# Mutating a minibinder against a gamma-glutamylcyclotransferase family protein

Our target was a gamma-glutamylcyclotransferase family protein from Plakobranchidae, possibly a single domain of it.

Target sequence: MTAAVTHLAFMYGTLKTTEANHKVLFSRDPAGVTFVGEGQTVDLYPLVVTTPFNIPFLLHKENAGKKIQGEIYQVSEATLRLLDEFEGHPDFYERRKVKAELLTDAALEPLGEGAKPVDVWLYCLPRFKKSLLDLPYLSIYRGDGVVAPEYKTYQPDVDGRLDKYLHEL

Starting minibinder: MSVFDKLDKALKERDFDEIDRLLEEVKKSGDKILFAFHKRMYLSPGAIENLTPENQKAYDAVYDKFFQ

Folding the sequences together gives this model.
Amino acid sequence: MTAAVTHLAFMYGTLKTTEANHKVLFSRDPAGVTFVGEGQTVDLYPLVVTTPFNIPFLLHKENAGKKIQGEIYQVSEATLRLLDEFEGHPDFYERRKVKAELLTDAALEPLGEGAKPVDVWLYCLPRFKKSLLDLPYLSIYRGDGVVAPEYKTYQPDVDGRLDKYLHEL
Amino acid sequence: MSVFDKLDKALKERDFDEIDRLLEEVKKSGDKILFAFHKRMYLSPGAIENLTPENQKAYDAVYDKFFQ
Repeated sequence: MTAAVTHLAFMYGTLKTTEANHKVLFSRDPAGVTFVGEGQTVDLYPLVVTTPFNIPFLLHKENAGKKIQGEIYQVSEATLRLLDEFEGHPDFYERRKVKAELLTDAALEPLGEGAKPVDVWLYCLPRFKKSLLDLPYLSIYRGDGVVAPEYKTYQPDVDGRLDKYLHEL
Repeated sequence: MSVFDKLDKALKERDFDEIDRLLEEVKKSGDKILFAFHKRMYLSPGAIENLTPENQKAYDAVYDKFFQ
């Protein structure tokens, strides 16, 4: 059997376990998605929450912000293409290969201090208004109203025109 | 009535066939960021709850089409 090309993807936002969009990871090729463990970026990034929907954005500005904690998944090529569609890569988010440390295995057992980080795909917002850098920086996102304001779905009667919020990013 | 006003109405009515048609219009506009953002916001699994079985089937078909 020829080994299929797989990738490591770093999920820090709404695609994490227990978050609103987690199901997206499994919607194209569920057999091709394997949880590897919890991880942390080697470099620093601003992870901010904004818009009325409390969407997390990881801003592409290296050496600013915090090390980002998240979940690492091994994903098939088909799932990576789905993630690109969901994130609007490359036009909205851009994925970049970055270094991350595994903190646990798939059973959530802590790994001993590892010497060698792994390469992971990280979806970043590459172009953004500088005012986003003035928002609070998170190391961990949860959309539950405790770590960050509760993640909200779009409600036309409450939120007004959806397209105006793109203008603010 | 703009395409976005029609999308909002379709979402409130759970009219996923209409959402499909209108998202195709947004796609044809050529604004890739606008399309990506609206597709995500109107079709996010976390945003679409408490659907009838009929509406769930319609939603699933539209989701699979746009996130293929």

Every structure and binding effect described here was computed, and none was measured.

## 1. F4M/P45N

The F4M/P45N mutant was predicted to bind less strongly than the starting sequence, our initial working design. In the binder's first helix, Met4 kept phenylalanine's contact with target Arg161 and also reached Asp163. Loop residue Pro45 had rested on target Val24, whereas Asn45 touched Asn21 and hydrogen-bonded to the Ala20 backbone. Binder Asp8 also lost its hold on target Tyr154 and Pro156. The new contacts apparently did not make up for the old, and we kept the starting sequence.

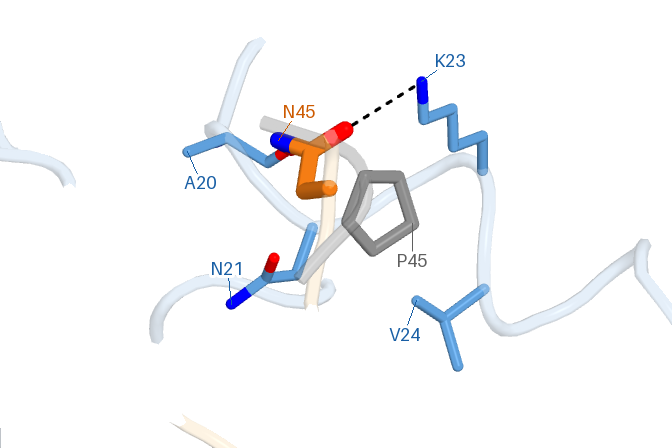
P45N near Ala20, Asn21, Lys23 and Val24, with the old side chain gray, the new one orange and target residues blue. Dashes in these pictures mark polar contacts in a single prediction; a bond that most other predictions lack is treated as absent in the text.

## 2. K32E/P45I

For K32E/P45I, the predicted result was a large loss in binding, and the mutant could not be placed reliably on the target. Lys32, in the binder's third helix, had lain against target Asp91, so glutamate may have brought like charges together. Isoleucine could in principle cover target Val24, but lacks the ring with which proline constrains a loop. Either mutation could have been responsible.

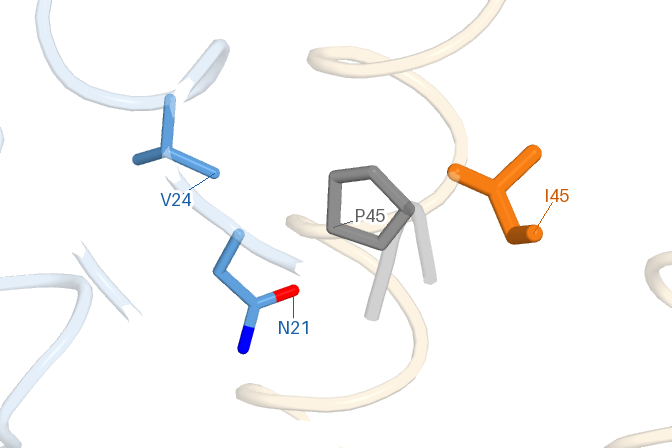
P45I beside target Asn21 and Val24.

## 3. D8T/L11F

Our calculations indicated that D8T/L11F strongly disfavored complex formation, leaving no dependable pose. Both first-helix residues had packed against target Tyr154 and Pro156, and Asp8 had hydrogen-bonded to that tyrosine. Threonine is uncharged and less comfortable in a helix, while phenylalanine needs more room than leucine, so the pair may have fitted this target loop poorly.

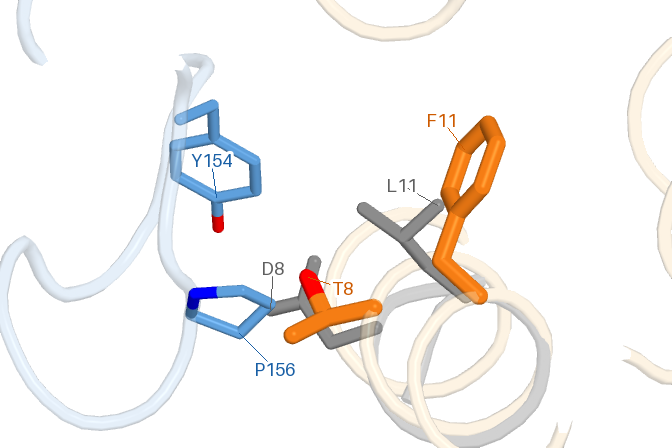
D8T/L11F laid onto the earlier pose, near target Tyr154 and Pro156.

## 4. D8W/H38F

The D8W/H38F mutant was expected to bind far less strongly, and its position on the target was uncertain. Tryptophan replaced the small carboxylate that had bonded to target Tyr154. In the third helix, phenylalanine removed a polar ring that had touched target Leu162 and Asp163. Both replacements of Asp8 had now accompanied large losses, suggesting that its hydrogen bond mattered, although neither was tested alone.

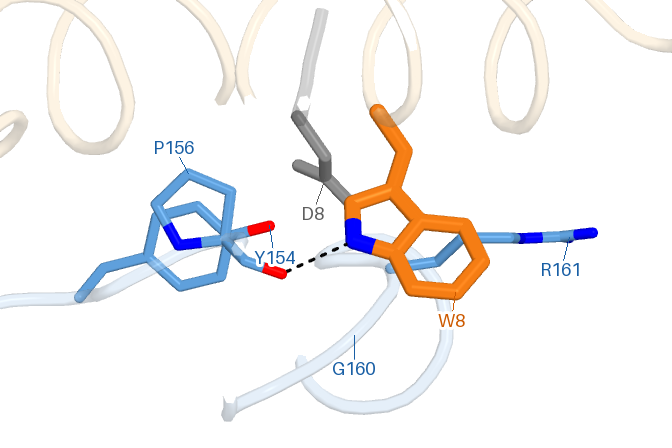
D8W near target Tyr154, Pro156, Gly160 and Arg161.

## 5. F37I/P45L

When we examined F37I/P45L, the result was a steep predicted loss, with no convincing bound arrangement. Phe37 had extended from the binder's third helix onto a hydrophobic patch formed by target Phe92, Leu162 and Leu166. Isoleucine is also hydrophobic, but its shorter, branched shape may have covered less of that patch. The accompanying leucine removed the proline beside target Val24, so we could not separate the effects.

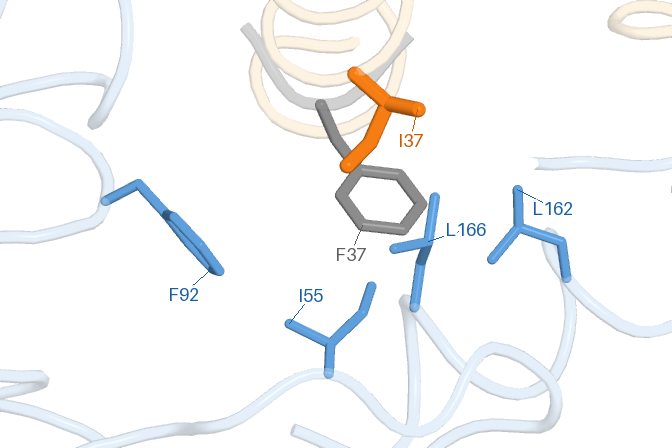
F37I among target Ile55, Phe92, Leu162 and Leu166.

## 6. M41W/Y42V

Our calculations indicated that M41W/Y42V heavily disfavored binding, and no trustworthy pose emerged. Consider what these third-helix neighbors had been doing: Met41 fitted against target Phe53, Ile55 and Leu162, and Tyr42 lay on Tyr154 and Leu162. A rigid tryptophan may have crowded the space that flexible methionine occupied, while valine offered much less surface than tyrosine.

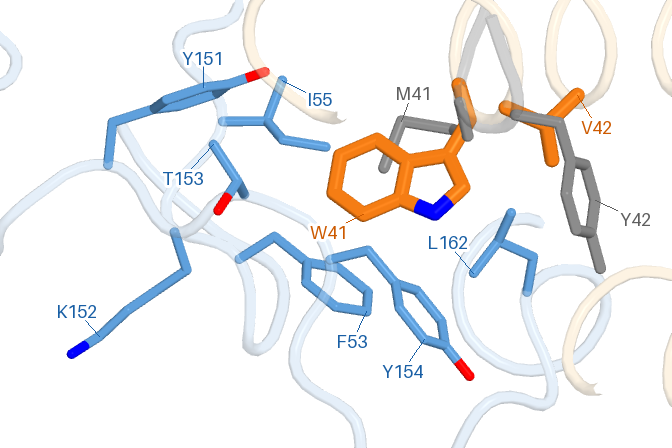
M41W/Y42V near target Phe53, Ile55, Tyr154 and Leu162.

## 7. L34T/F37Y

The L34T/F37Y mutant was predicted to bind more strongly, and it became the working design. Tyr37 preserved the ring's packing on target Phe92, Leu162 and Leu166 and added a hydrogen bond to the Leu162 backbone. One helical turn away, Thr34 only grazed target Leu166, which leucine had packed against. Elsewhere, binder Glu49 gained contact with target Thr153, while binder Phe4, Leu11 and His38 lost some packing. Adding a polar bond while keeping the ring is an attractive explanation, but the two mutations share the credit.

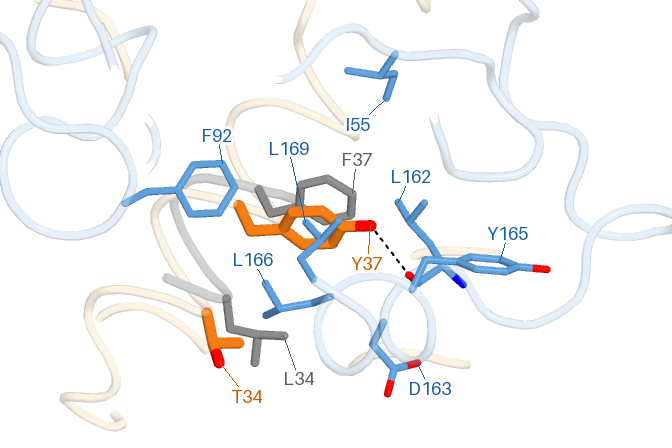
L34T/F37Y near target Phe92, Leu162, Asp163 and Leu166.

## 8. F4V/Q68N

For F4V/Q68N, the computed result was a loss relative to the new working design, which we retained. Valine still touched target Asp163, as Phe4 did in that design. At the binder's C terminus, Asn68 kept glutamine's backbone hydrogen bond to target Arg28 and added another bond to that residue. These contacts did not explain the loss, though both smaller replacements of Phe4 had now appeared in mutants predicted to be weaker.

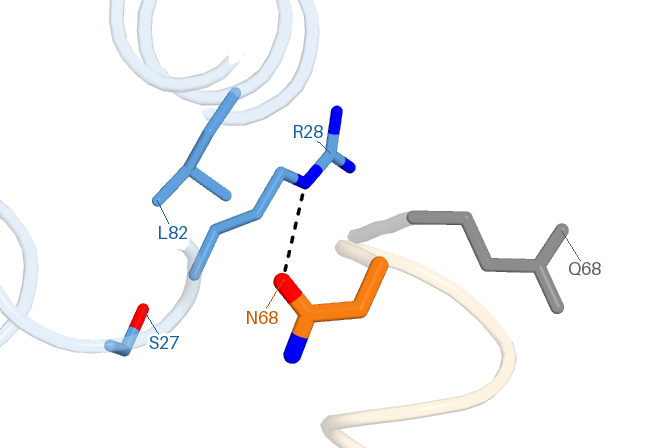
Q68N beside target Ser27, Arg28 and Leu82.

## 9. Y37I/F67M

Our calculations indicated that Y37I/F67M strongly disfavored complex formation. Ile37 still touched target Phe92 and Leu166, but lost both the packing and the hydrogen bond to Leu162. Near the binder's tail, Met67 preserved phenylalanine's contacts with target Arg28, Glu85 and Phe86. Binder Lys12 also lost its salt bridge to target Asp157, while binder Arg14 gained one. The clearer local damage was at position 37, although methionine may have contributed.

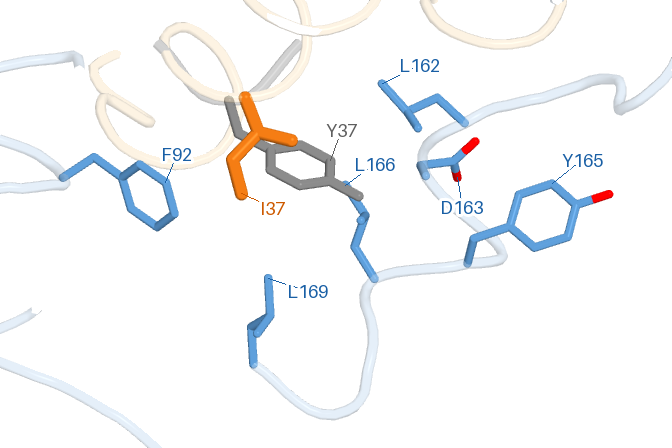
Y37I near target Phe92, Leu162 and Leu166.

## 10. P45G/A47L

The P45G/A47L mutant was predicted to bind much less strongly and had no reliable placement. In the working design, Pro45 packed on target Lys23 and Val24, while Ala47, in the same loop, just brushed Tyr151 and Thr153. Glycine removed the proline ring and freed the backbone, and leucine added bulk. The loop may therefore have lost both its shape and its fit.

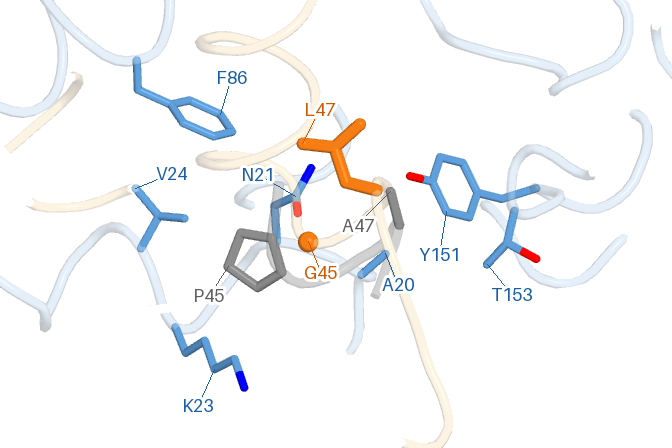
P45G/A47L laid onto the earlier pose, near target Lys23, Val24, Tyr151 and Thr153.

## 11. Y37R/R40F

Examining Y37R/R40F gave a large predicted loss and no credible pose. These mutations effectively exchanged an aromatic and a charged residue along the third helix. Arginine put a charge where Tyr37 had covered the target's hydrophobic patch. Phenylalanine at 40 might still have packed on target Phe86, but could not replace arginine's salt bridge to Glu87. Both sites plausibly received the opposite of the chemistry they suited.

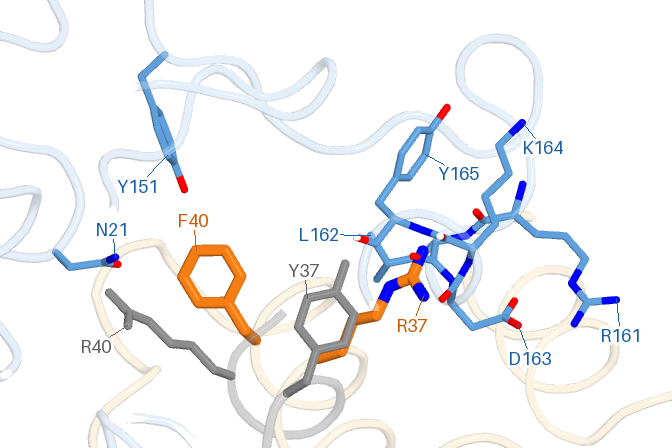
Y37R/R40F laid onto the earlier pose, near target Asn21, Tyr151, Leu162 and Asp163.

## 12. Y37M/P45Q

Our calculations indicated that Y37M/P45Q greatly disfavored binding, and the binder shifted on the target. Of tyrosine's target partners, Met37 retained only Leu166. Gln45 left target Val24 and hydrogen-bonded to Asn21 and the backbone of His22 and Lys23. Binder Asp5 also lost a salt bridge to target Arg161. As with Asn45, extra polar bonds in this loop came without a predicted gain, here perhaps because too much hydrophobic packing had gone.

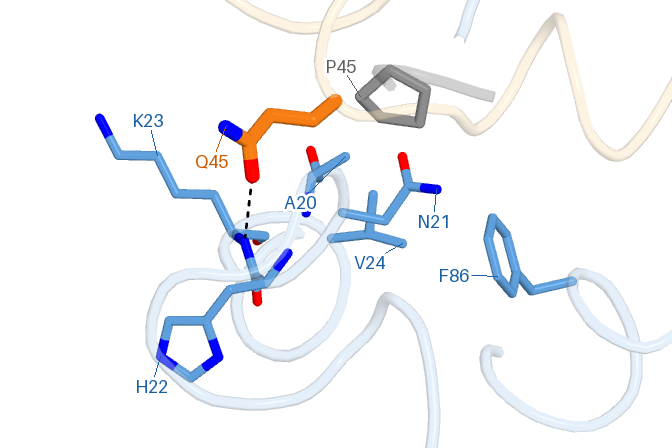
P45Q beside target Ala20, Asn21, His22, Lys23 and Val24.

## 13. I33M/A47G

The I33M/A47G mutant was expected to bind less strongly. Near the start of the third helix, Ile33 had touched target Asp91, whereas methionine reached Phe92, seemingly a suitable partner. Gly47 gave up alanine's faint contact with target Tyr151 but stayed near Thr153, and binder Tyr63 lost its packing on target Ser27. Added loop flexibility may have mattered, but the contacts offered no clear cause.

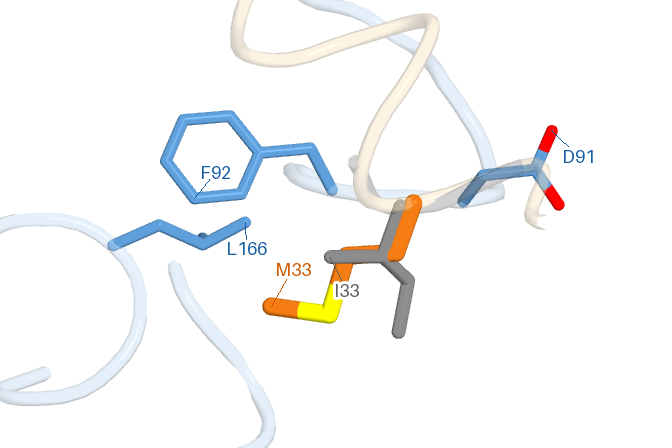
I33M near target Asp91, Phe92 and Leu166.

## 14. R40V/F67D

For R40V/F67D, we found a severe predicted loss, and the bound position was unresolved. Valine lacked both the reach and the charge that let Arg40 pair with target Glu87. Aspartate replaced the Phe67 ring that had rested on target Glu85 and Phe86. Together, the mutations removed a positive charge and added a negative one beside an acidic stretch of the target, a likely source of repulsion.

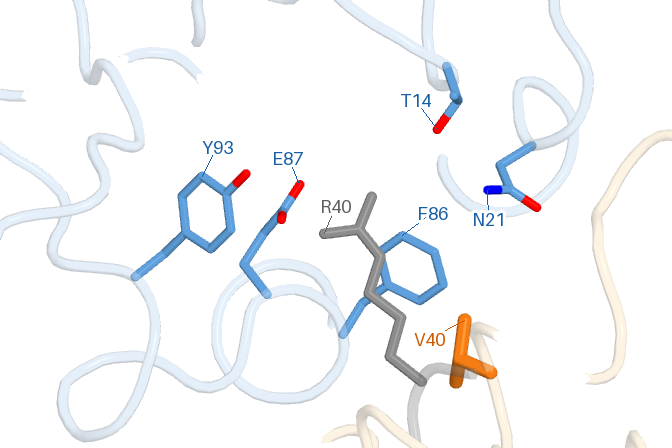
R40V laid onto the earlier pose, near target Thr14, Asn21, Phe86 and Glu87.

## 15. R40F/M41S

Our calculations indicated that R40F/M41S sharply disfavored complex formation, with no well-defined pose. Once again the salt bridge to target Glu87 could not form, and small, polar serine could hardly fill methionine's place against target Phe53, Ile55 and Leu162. Both a larger and a smaller residue at 41 had now fared badly, hinting at a need for the right size, though each came with another mutation.

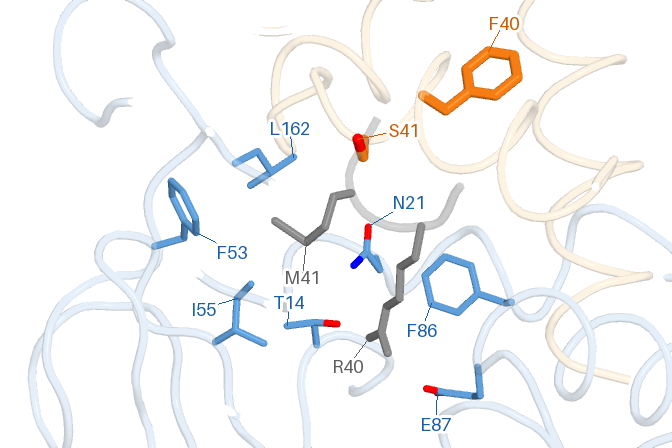
R40F/M41S laid onto the earlier pose, near target Phe53, Ile55, Phe86, Glu87 and Leu162.

## 16. D17K/Y42F

The D17K/Y42F mutant was predicted to bind more strongly, and we carried it forward as the working design. Position 17, in the second helix, had no stable target contact before or after its charge reversal. Tyr42 had packed on target Leu162, but Phe42 had no steady partner. Instead the pose shifted: binder Phe4 gained target Tyr154, and binder Asp31 and Ile33 reached target His167, while binder Asp5, Leu11 and Lys12 lost earlier contacts. The benefit was presumably indirect, and we could not assign it to either mutation.

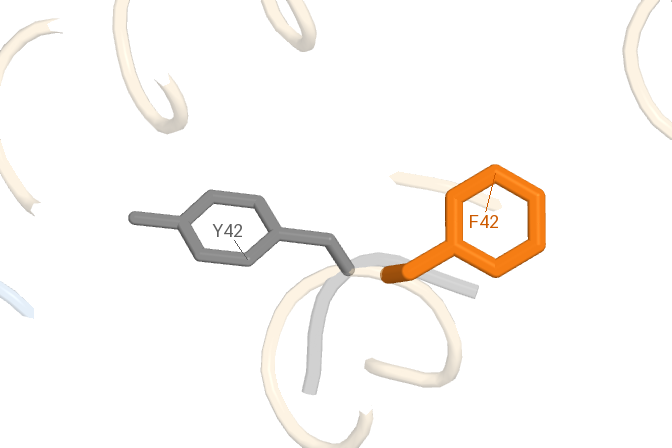
Y42F with the old binder laid onto the new pose, where no target residue is close enough to be drawn.

## 17. S44G/F67M

With S44G/F67M, the predicted result was a large loss against that working design, and no pose could be trusted. Ser44 had only skimmed target Val24, so glycine may have acted mainly by loosening the binder's loop. Methionine removed the ring that lay on target Glu85. F67M had also accompanied a large loss earlier, but was never tested alone.

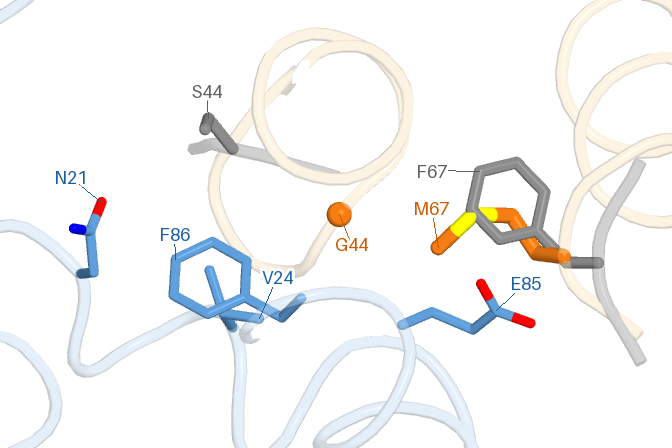
S44G/F67M laid onto the earlier pose, near target Asn21, Val24, Glu85 and Phe86.

## What this target wants from a binder

The best design came from mutant 16 and carried D17K/L34T/F37Y/Y42F. It was predicted to bind far better than the starting sequence, with a confidently modelled interface.

Final minibinder: MSVFDKLDKALKERDFKEIDRLLEEVKKSGDKITFAYHKRMFLSPGAIENLTPENQKAYDAVYDKFFQ

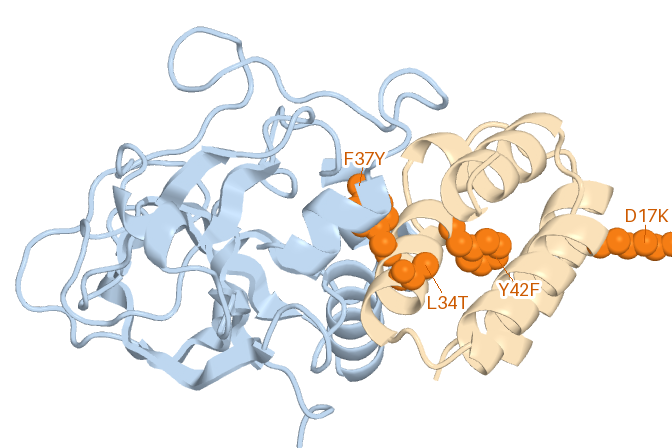
The whole final complex, with the target pale blue, the binder pale orange and side chains that differ from the start as orange spheres.

The predictions favored a third helix that matched hydrophobic and acidic surfaces side by side. Position 37 suited an aromatic ring against target Leu162 and Leu166, with Ile33 packing nearby and polar Thr34 bonding to target Asp163. Tyr37's own hydrogen bond was no longer evident in the final pose, so its ring was the more consistent feature. Positive side chains suited the acidic stretch, where binder Lys39 and Arg40 paired with target Glu85 and Glu87, while binder Leu43 covered target Leu82 and Phe86.

Around this helix, the models favored aromatic Phe4, polar Asp5 and Asp8, and flexible, hydrophobic Met41 against target Tyr154. They also favored rigid Pro45 on target Val24 and aromatic Phe67 on target Glu85. Acidic binder residues Glu49 and Asp60 complemented target Lys23 and Arg28.

The predictions argued against losing the ring at 37 or 67, removing the charge at 40, greatly resizing Met41, replacing Pro45, or putting glycine in its loop. Because every mutant carried two mutations, these preferences remained inferences, best supported where different replacements pointed the same way.